The target is a DUF1413 domain-containing protein from Staphylococcaceae, and the sequence used may be one domain of it.

Target sequence: MATLNDVIKRAQKRKVNDGPFEIKELFSKTEWENTRNVKALGKAFYDAVDNKQVKNVSFECKKSDNHKVYKKHPTN

The site combines helical target residues, including Leu4, Asn5, Ile8, Leu41, Asp47 and Asn51, with loop residues such as Lys52 to Lys55. The binder is a nanobody (VHH) of 116 residues. Numbering is sequential along each chain and follows no antibody scheme.

Starting design: QLQLVESGGGLVQAGGSLRLSCTASGSTYSMGWFRQGPGKEREFVAVIFVDDGDTYYVDSVKGRFTISRDNAKNTLYLQMNSLKSEDTAVYYCAAVDANDLSGLYWGKGTRVTVSS

The two are predicted to dock like this:
């Protein structure tokens, strides 16, 4: 089951050259399917990112299906 | 539920200093300060990341404000020096508790008024 801590830790491990990502891409299909409250998880991560509380990650865009896309930035 | 309690706001003359405090009731991934001036949207001021102590500031406060944290007291500080009238705002503590789906928590704010 994916948690906010898991999302943050896995997002921190992405390299800049891995490109933009959605949070479900940080998990296996099984991990994601076993996650309760994926909508609340997405909101919590978005709020943390939007308020600069996730190191070196920014919001990039919202897709037409309402899924949010994020980008990893270089350290300083 | 993570609780955040700010203190240290007040009235200060331009050029003066204040120190804000924010005590958290539990562990955090990050803690930060935001502010909302009269008629303005809330804006980012500074953040500290608990694991490595890295800090980031909005450009307008660099060199004047210092964010720090006392790990033993779970207390975040904002030392504000060389205050200007444009620093007048309600200052909010914010924190991420990565163990909770609510994620981001806010304090109720502490008012800072900088008089000319």
């Amino acid at each position: 089951m994916a948690t906010l801590n898991d999302v943050i830790k896995r997002a921190q491990k992405r390299k800049v050259n891995d490109g933009p990502f959605e949070i479900k891409e940080l998990f296996s299909k099984t991990e994601w399917e076993n996650t309760r409250n994926v909508k609340a998880l997405g909101k919590a991560f978005y709020d943390a990112v939007d308020n600069k509380q996730v190191k070196n990650v920014s919001f990039e865009c919202k897709k037409s299906d309402n899924h949010k896309v994020y980008k990893k930035h270089p350290t300083n | 539920q993570l609780q955040l309690v700010e203190s240290g706001g007040g009235l200060v003359q331009a050029g003066g200093s204040l120190r804000l405090s924010c005590t958290a009731s539990g562990s955090t991934y990050s803690m930060g300060w935001f502010r909302q001036g009269p008629g303005k949207e809330r804006e980012f001021v500074a953040v500290i990341f608990v694991d490595d102590g890295d800090t980031y500031y909005v450009d307008s406060v660099k060199g004047r404000f210092t964010i720090s944290r006392d790990n033993a007291k779970n207390t975040l500080y904002l030392q504000m020096n060389s205050l200007k009238s444009e620093d007048t705002a309600v200052y909010y503590c914010a924190a991420v508790d990565a163990n909770d789906l609510s994620g981001l928590y806010w304090g109720k704010g502490t008012r800072v008024t900088v008089s000319s």

Every structure and binding outcome here is a computational prediction, and none comes from an assay. Each step edits the working design, meaning the best so far, and is compared with it.

## Step 1: Asn99 to Asp

Problem: Binder Asn99, in the CDR3 loop, only grazes target Asn5. Might the Asn99 to Asp variant be expected to bind more poorly?

Solution: Yes, poorer binding is expected, and the edit is dropped. Asp99 grazes the same residue, so the contacts do not explain the loss.

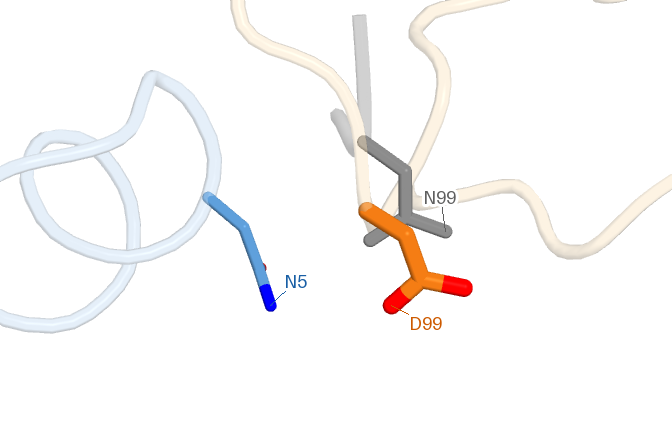
Asn99 to Asp beside target Asn5, with the old side chain gray, the new one orange and target residues blue. Only one of the repeated predictions is pictured each time, with dashes for its possible hydrogen bonds; only those that persist from model to model count as bonds in the text.

## Step 2: Phe49 to Tyr

Problem: Binder Phe49, in CDR2, rests against target Gln53, Val54 and Lys55. What does Phe49 to Tyr do to predicted affinity?

Solution: It lowers it, so Phe49 stays. Tyr49 hydrogen-bonds to the backbone of target Lys52 and still meets Gln53 and Lys55, but loses Val54. Satisfying the hydroxyl may pull the ring from a better seat.

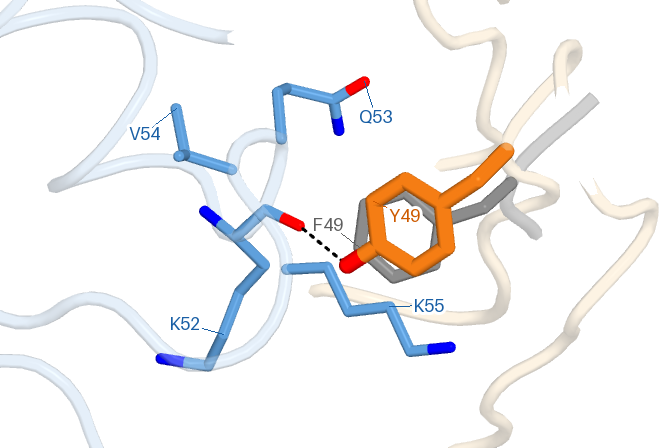
Phe49 to Tyr with target Lys52 through Lys55.

## Step 3: Asp51 to Glu

Problem: Binder Asp51, in CDR2, has no lasting target contact. Is predicted binding impaired by Asp51 to Glu?

Solution: No, it is roughly preserved, and the working design keeps Asp51. Glu51 also finds no steady partner, which probably explains why a longer acid matters little.

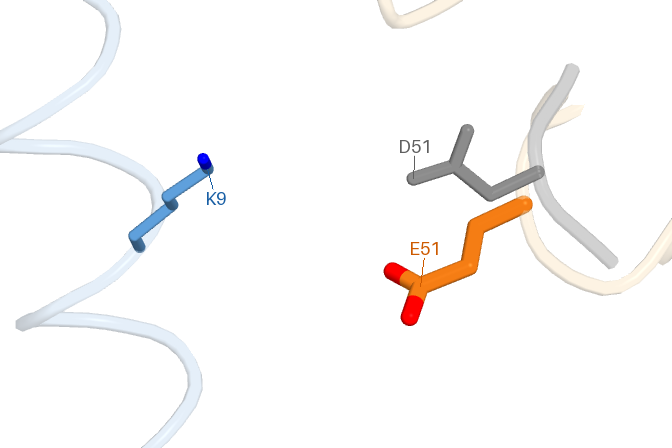
Asp51 to Glu with target Lys9.

## Step 4: Tyr29 to Asp

Problem: Binder Tyr29, in CDR1, lies against target Ile8 and hydrogen-bonds to the Lys55 backbone. What is the expected effect of Tyr29 to Asp?

Solution: It is expected to diminish binding greatly and is discarded. The variant cannot be placed reliably on the target. A short, charged side chain probably cannot cover nonpolar Ile8 or reach that backbone.

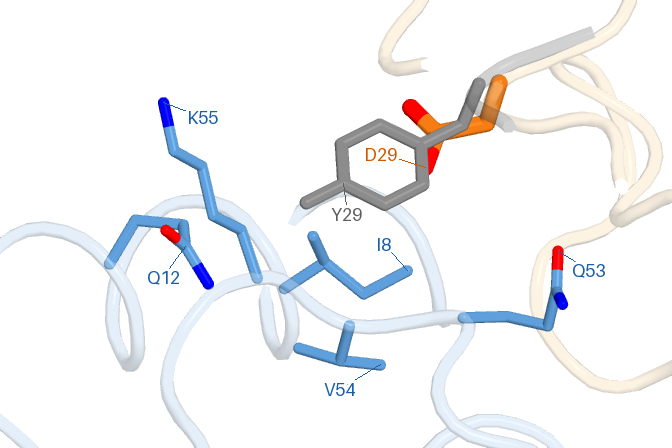
Tyr29 to Asp, overlaid on the earlier pose, with target Ile8, Gln12 and Lys55.

## Step 5: Leu104 to Arg

Problem: Binder Leu104, in CDR3, sits against target Asp47 and Asn51. If I introduce Leu104 to Arg, does predicted binding go down?

Solution: Yes, it drops sharply, so Leu104 stays. No dependable complex emerges. Although arginine could in principle pair with Asp47, leucine's compact shape seems to matter more.

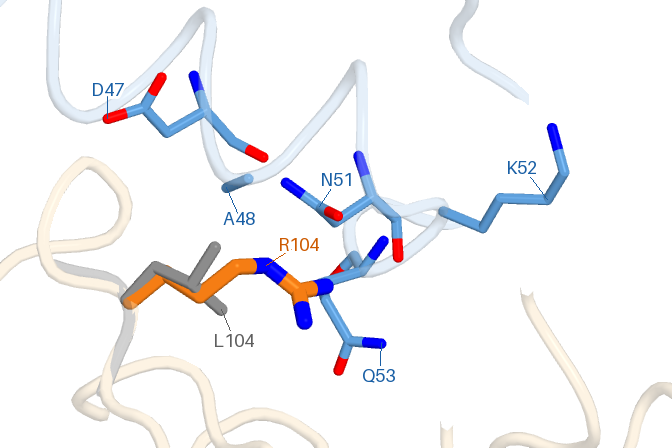
Leu104 to Arg, overlaid on the earlier pose, with target Asp47 and Asn51.

## Step 6: Tyr29 to Ser and Gly32 to Gln

Problem: Binder Tyr29 contacts target Ile8 and Lys55, while binder Gly32, just past CDR1, brushes target Gln53. What happens to affinity with Tyr29 to Ser and Gly32 to Gln?

Solution: Predicted affinity falls steeply, and neither edit is kept. The binder's placement is uncertain. Losing the ring or crowding Gln53 could be responsible, but the pair does not separate these causes.

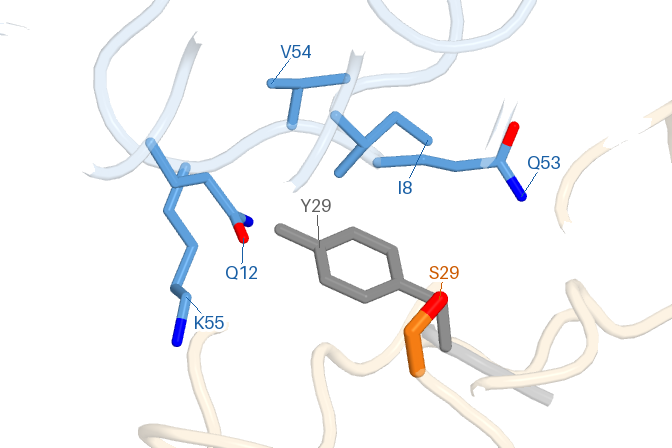
Tyr29 to Ser with target Ile8, Gln12 and Lys55.

## Step 7: Asn99 to Leu

Problem: Binder Asn99 makes only glancing contact with target Asn5. Might the Asn99 to Leu variant be expected to bind more poorly?

Solution: Yes, poorer binding is expected, so Asn99 remains. There is no trustworthy pose to inspect. Since both an acid and a hydrophobe fare worse, a neutral amide may suit the loop's shape or exposure.

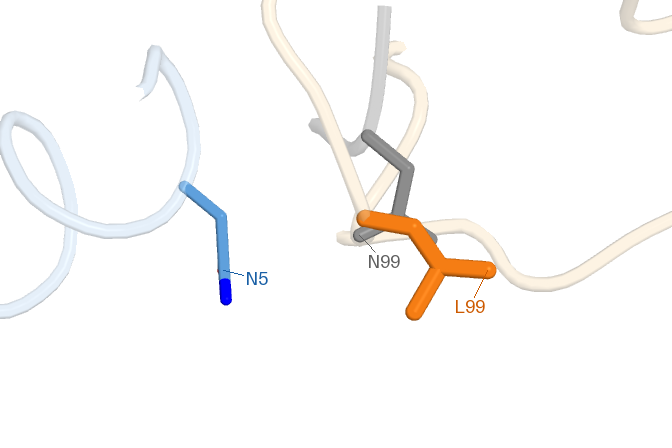
Asn99 to Leu with target Asn5.

## Step 8: Leu104 to Phe

Problem: Binder Leu104 leans on target Asp47 and Asn51. What does Leu104 to Phe do to predicted affinity?

Solution: It lowers it greatly, and the edit is dropped. The new contacts cannot be read with confidence. With arginine also disfavored, the likely constraint is size and shape, which hydrophobicity alone does not satisfy.

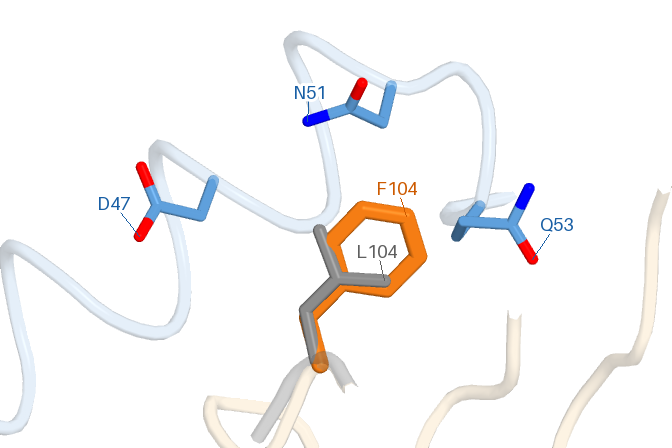
Leu104 to Phe, overlaid on the earlier pose, with target Asp47, Asn51 and Gln53.

## Step 9: Phe49 to Trp and Leu101 to Ile

Problem: Binder Phe49 covers target Gln53 through Lys55, and binder Leu101, in CDR3, meets target Leu41. Is predicted binding impaired by Phe49 to Trp with Leu101 to Ile?

Solution: Not at all; it is enhanced, and both edits enter the working design. Trp49 lies against target Lys55 and hydrogen-bonds to the Gln53 backbone, while binder Ser30 loses its bond to that backbone. Ile101 reaches target Ala40 as well as Leu41. The indole's broad face and NH donor may help, as may isoleucine's different branching, but neither edit can be credited alone.

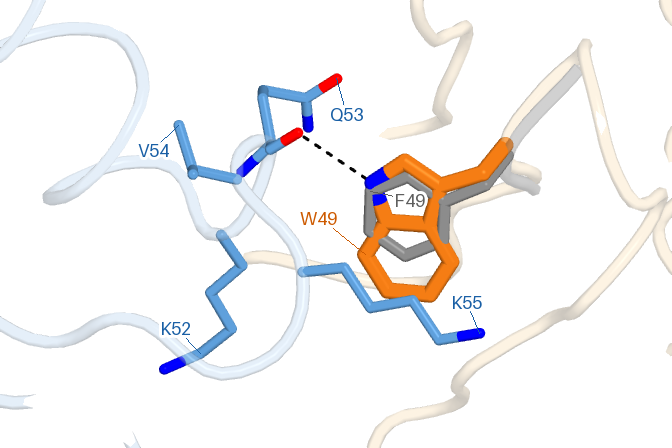
Phe49 to Trp with target Lys52 through Lys55.

## Step 10: Ser30 to Asn and Gly103 to Arg

Problem: Binder Ser30, in CDR1, touches and hydrogen-bonds to target Gln53, and binder Gly103, in CDR3, skims target Leu4. What is the expected effect of Ser30 to Asn with Gly103 to Arg?

Solution: The pair is expected to diminish binding greatly and is discarded. No clear binding arrangement appears. Both edits enlarge small residues, so either might crowd the interface.

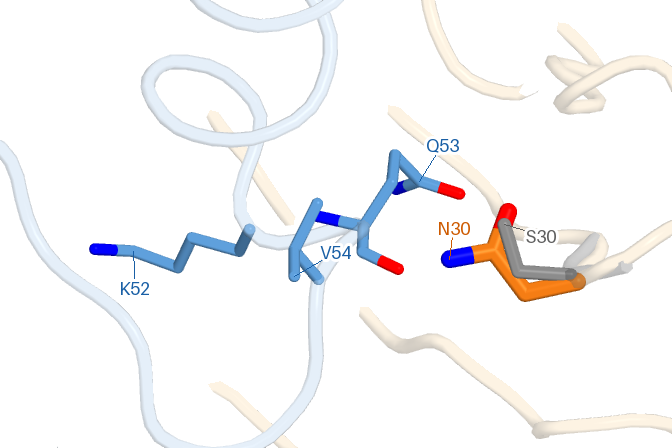
Ser30 to Asn, overlaid on the earlier pose, with target Lys52, Gln53 and Val54.

## Step 11: Trp49 to His

Problem: Binder Trp49 bonds to the backbone of target Gln53 and rests on Lys55. If I introduce Trp49 to His, does predicted binding go down?

Solution: Yes, it drops sharply, so Trp49 stays. The modelled complex is unreliable. Histidine can also donate a hydrogen bond, but its smaller, more polar ring probably covers the lysine's hydrocarbon stem poorly.

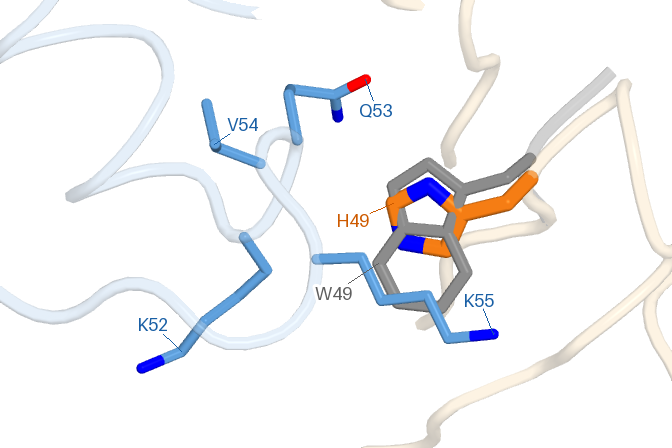
Trp49 to His with target Lys52 through Lys55.

## Step 12: Trp49 to Met and Gly103 to Ser

Problem: Binder Trp49 engages target Gln53 and Lys55, and binder Gly103 grazes target Leu4. What happens to affinity with Trp49 to Met and Gly103 to Ser?

Solution: Predicted affinity falls steeply, and neither edit is kept. The pose is unresolved. Methionine lacks the ring and its donor, while serine may restrict the loop, so either could contribute.

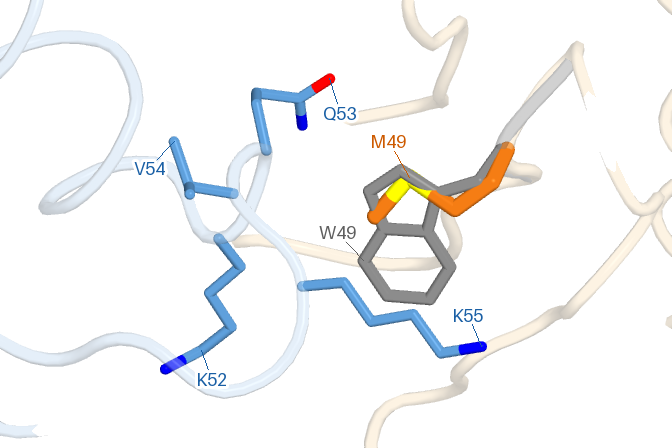
Trp49 to Met, overlaid on the earlier pose, with target Lys52 through Lys55.

## Step 13: Val47 to Trp and Trp49 to Ser

Problem: Binder Val47, just before CDR2, brushes target Lys52 and Gln53, while binder Trp49 holds target Gln53 and Lys55. Might Val47 to Trp with Trp49 to Ser be expected to weaken binding?

Solution: Yes, far poorer binding is expected, and both are dropped. No convincing placement is found. A tryptophan at 47 apparently cannot replace the one at 49, and might itself clash.

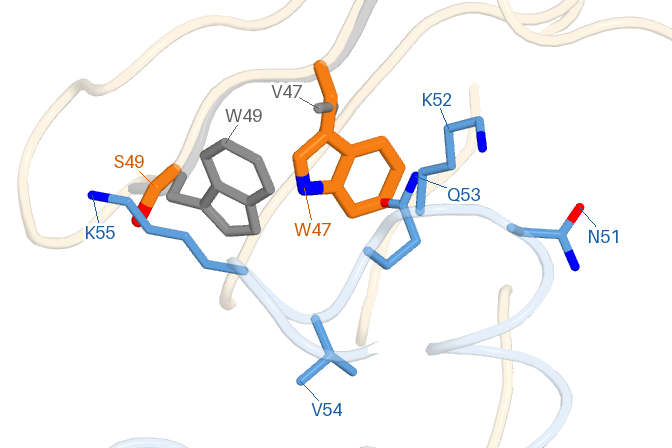
Val47 to Trp and Trp49 to Ser, overlaid on the earlier pose, with target Asn51 through Lys55.

## Step 14: Gly103 to Ser

Problem: Binder Gly103 scarcely meets target Leu4. What does Gly103 to Ser alone do to predicted affinity?

Solution: It lowers it greatly, so Gly103 stays. The variant has no dependable pose. The loop may need glycine's tiny size or unusual backbone angles. This edit could account for step 12 by itself, leaving methionine at 49 unjudged.

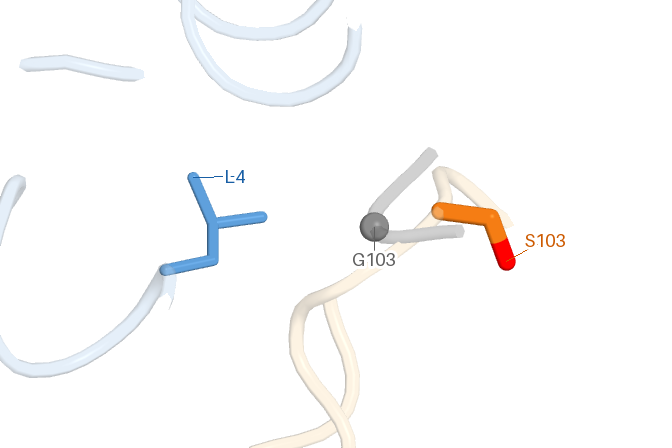
Gly103 to Ser with target Leu4.

## Step 15: Val96 to Tyr and Asn99 to Ser

Problem: In the binder's CDR3, Val96 sits against target Gln53 and Asn99 skims target Asn5. Is predicted binding impaired by Val96 to Tyr with Asn99 to Ser?

Solution: Yes, severely, and neither is kept. The interface cannot be modelled confidently. Tyrosine may overfill valine's space, but other replacements of Asn99 also hurt, so the cause remains open.

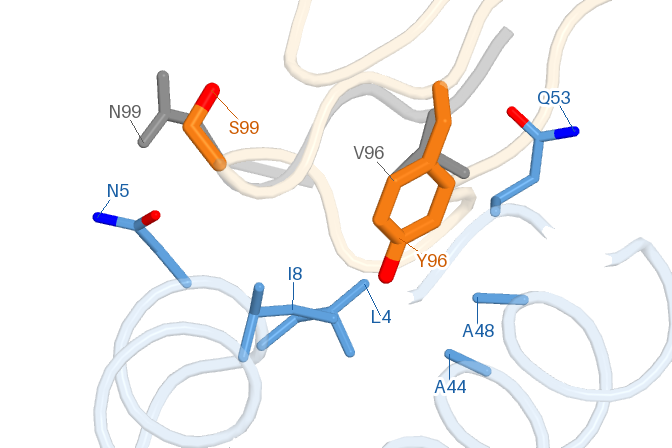
Val96 to Tyr and Asn99 to Ser with target Asn5, Ala48 and Gln53.

## Step 16: Ser102 to Gly

Problem: Binder Ser102, in CDR3, lightly touches target Ala44. What is the expected effect of Ser102 to Gly?

Solution: It is expected to enhance binding greatly, and it joins the working design. Gly102 itself only grazes target Leu4 and Ala44, but contacts appear elsewhere. Binder Ala98 now rests against target Leu4, binder Asp100 forms a backbone-to-backbone hydrogen bond with that leucine, and binder Tyr29 hydrogen-bonds to target Gln12. Glycine's flexibility plausibly lets CDR3 settle against the start of the target's first helix.

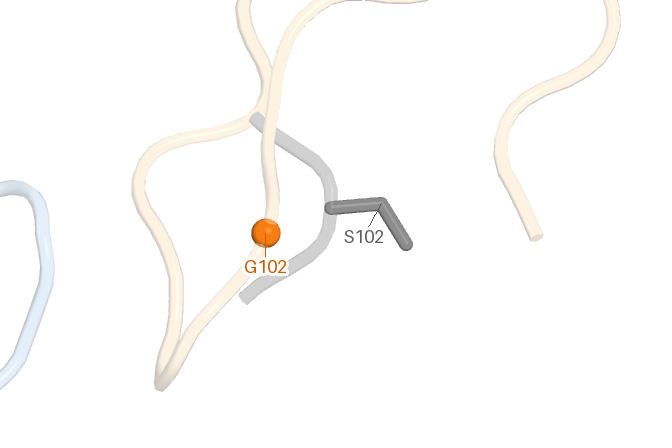
Ser102 to Gly, with no target residue near enough to be drawn.

## Step 17: Asp52 to Ala

Problem: Binder Asp52, in CDR2, forms a salt bridge with target Lys55. If I introduce Asp52 to Ala, does predicted binding go down?

Solution: Yes, it drops, so Asp52 stays. The binder takes a different pose, in which Ala52 makes a backbone hydrogen bond with target Ser64 and touches Asp65. The charge pair probably helps anchor the original arrangement.

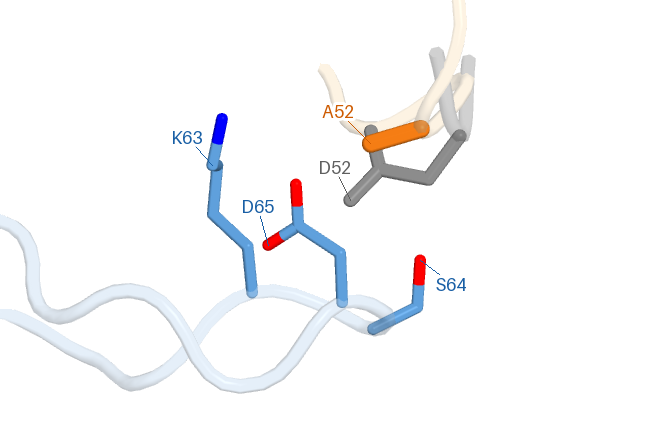
Asp52 to Ala, with the old binder overlaid on the new pose, beside target Lys63, Ser64 and Asp65.

## Step 18: Gly103 to Arg

Problem: Binder Gly103 now brushes target Leu4 and Ala44. What happens to affinity when Gly103 to Arg is introduced?

Solution: Predicted affinity falls steeply, and the edit is discarded. No reliable complex results. Small serine and large arginine both fare badly, suggesting a need for glycine itself. Step 10 therefore says little about Ser30 to Asn.

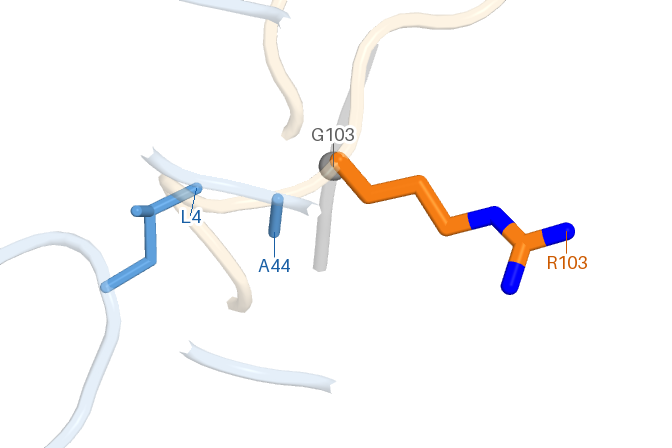
Gly103 to Arg, overlaid on the earlier pose, with target Leu4 and Ala44.

## The final design

The overall best comes from step 16. It carries Phe49 to Trp, Leu101 to Ile and Ser102 to Gly, has a confidently modelled interface, and is predicted to bind far better than the start.

Final design: QLQLVESGGGLVQAGGSLRLSCTASGSTYSMGWFRQGPGKEREFVAVIWVDDGDTYYVDSVKGRFTISRDNAKNTLYLQMNSLKSEDTAVYYCAAVDANDIGGLYWGKGTRVTVSS

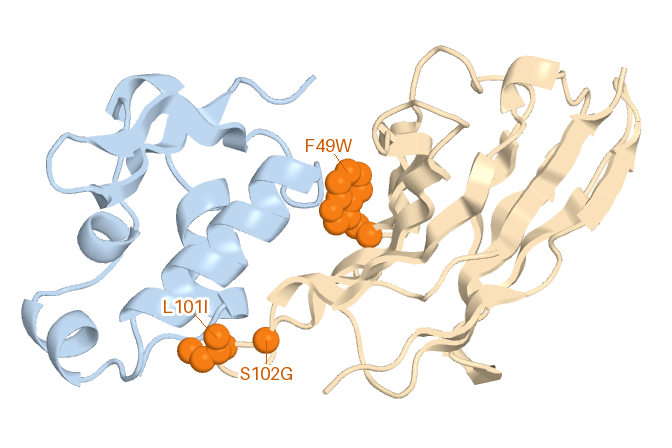
The final complex, with the target pale blue, the binder pale orange and side chains that differ from the start as orange spheres.

## What this target wants

Along the target's loop, the predictions favor a broad, mostly nonpolar aromatic at binder position 49. Tryptophan there covers Gln53 and Lys55 and bonds to the Gln53 backbone. The binder's acidic Asp52 and Asp54 pair with target Lys55, its small Ser30 and Val96 meet Gln53, and its Phe44 lies against Lys52.

On the target's helices, they favor binder Tyr29, whose ring and hydroxyl suit target Ile8 and Gln12, along with compact hydrophobes: Ile101 against target Ala40 and Leu41, and Leu104 against target Asp47 and Asn51. Binder Phe34 and Trp106 also contact Asn51, though neither is varied. Glycines at binder positions 102 and 103 are strongly favored, probably because they let the CDR3 backbone bond to target Leu4 and Asn5.

The predictions argue against any side chain at binder position 103, extra bulk at 104, a short polar residue at 29, histidine or tyrosine at 49, losing the acid at 52, and replacing Asn99, however faint its contact appears.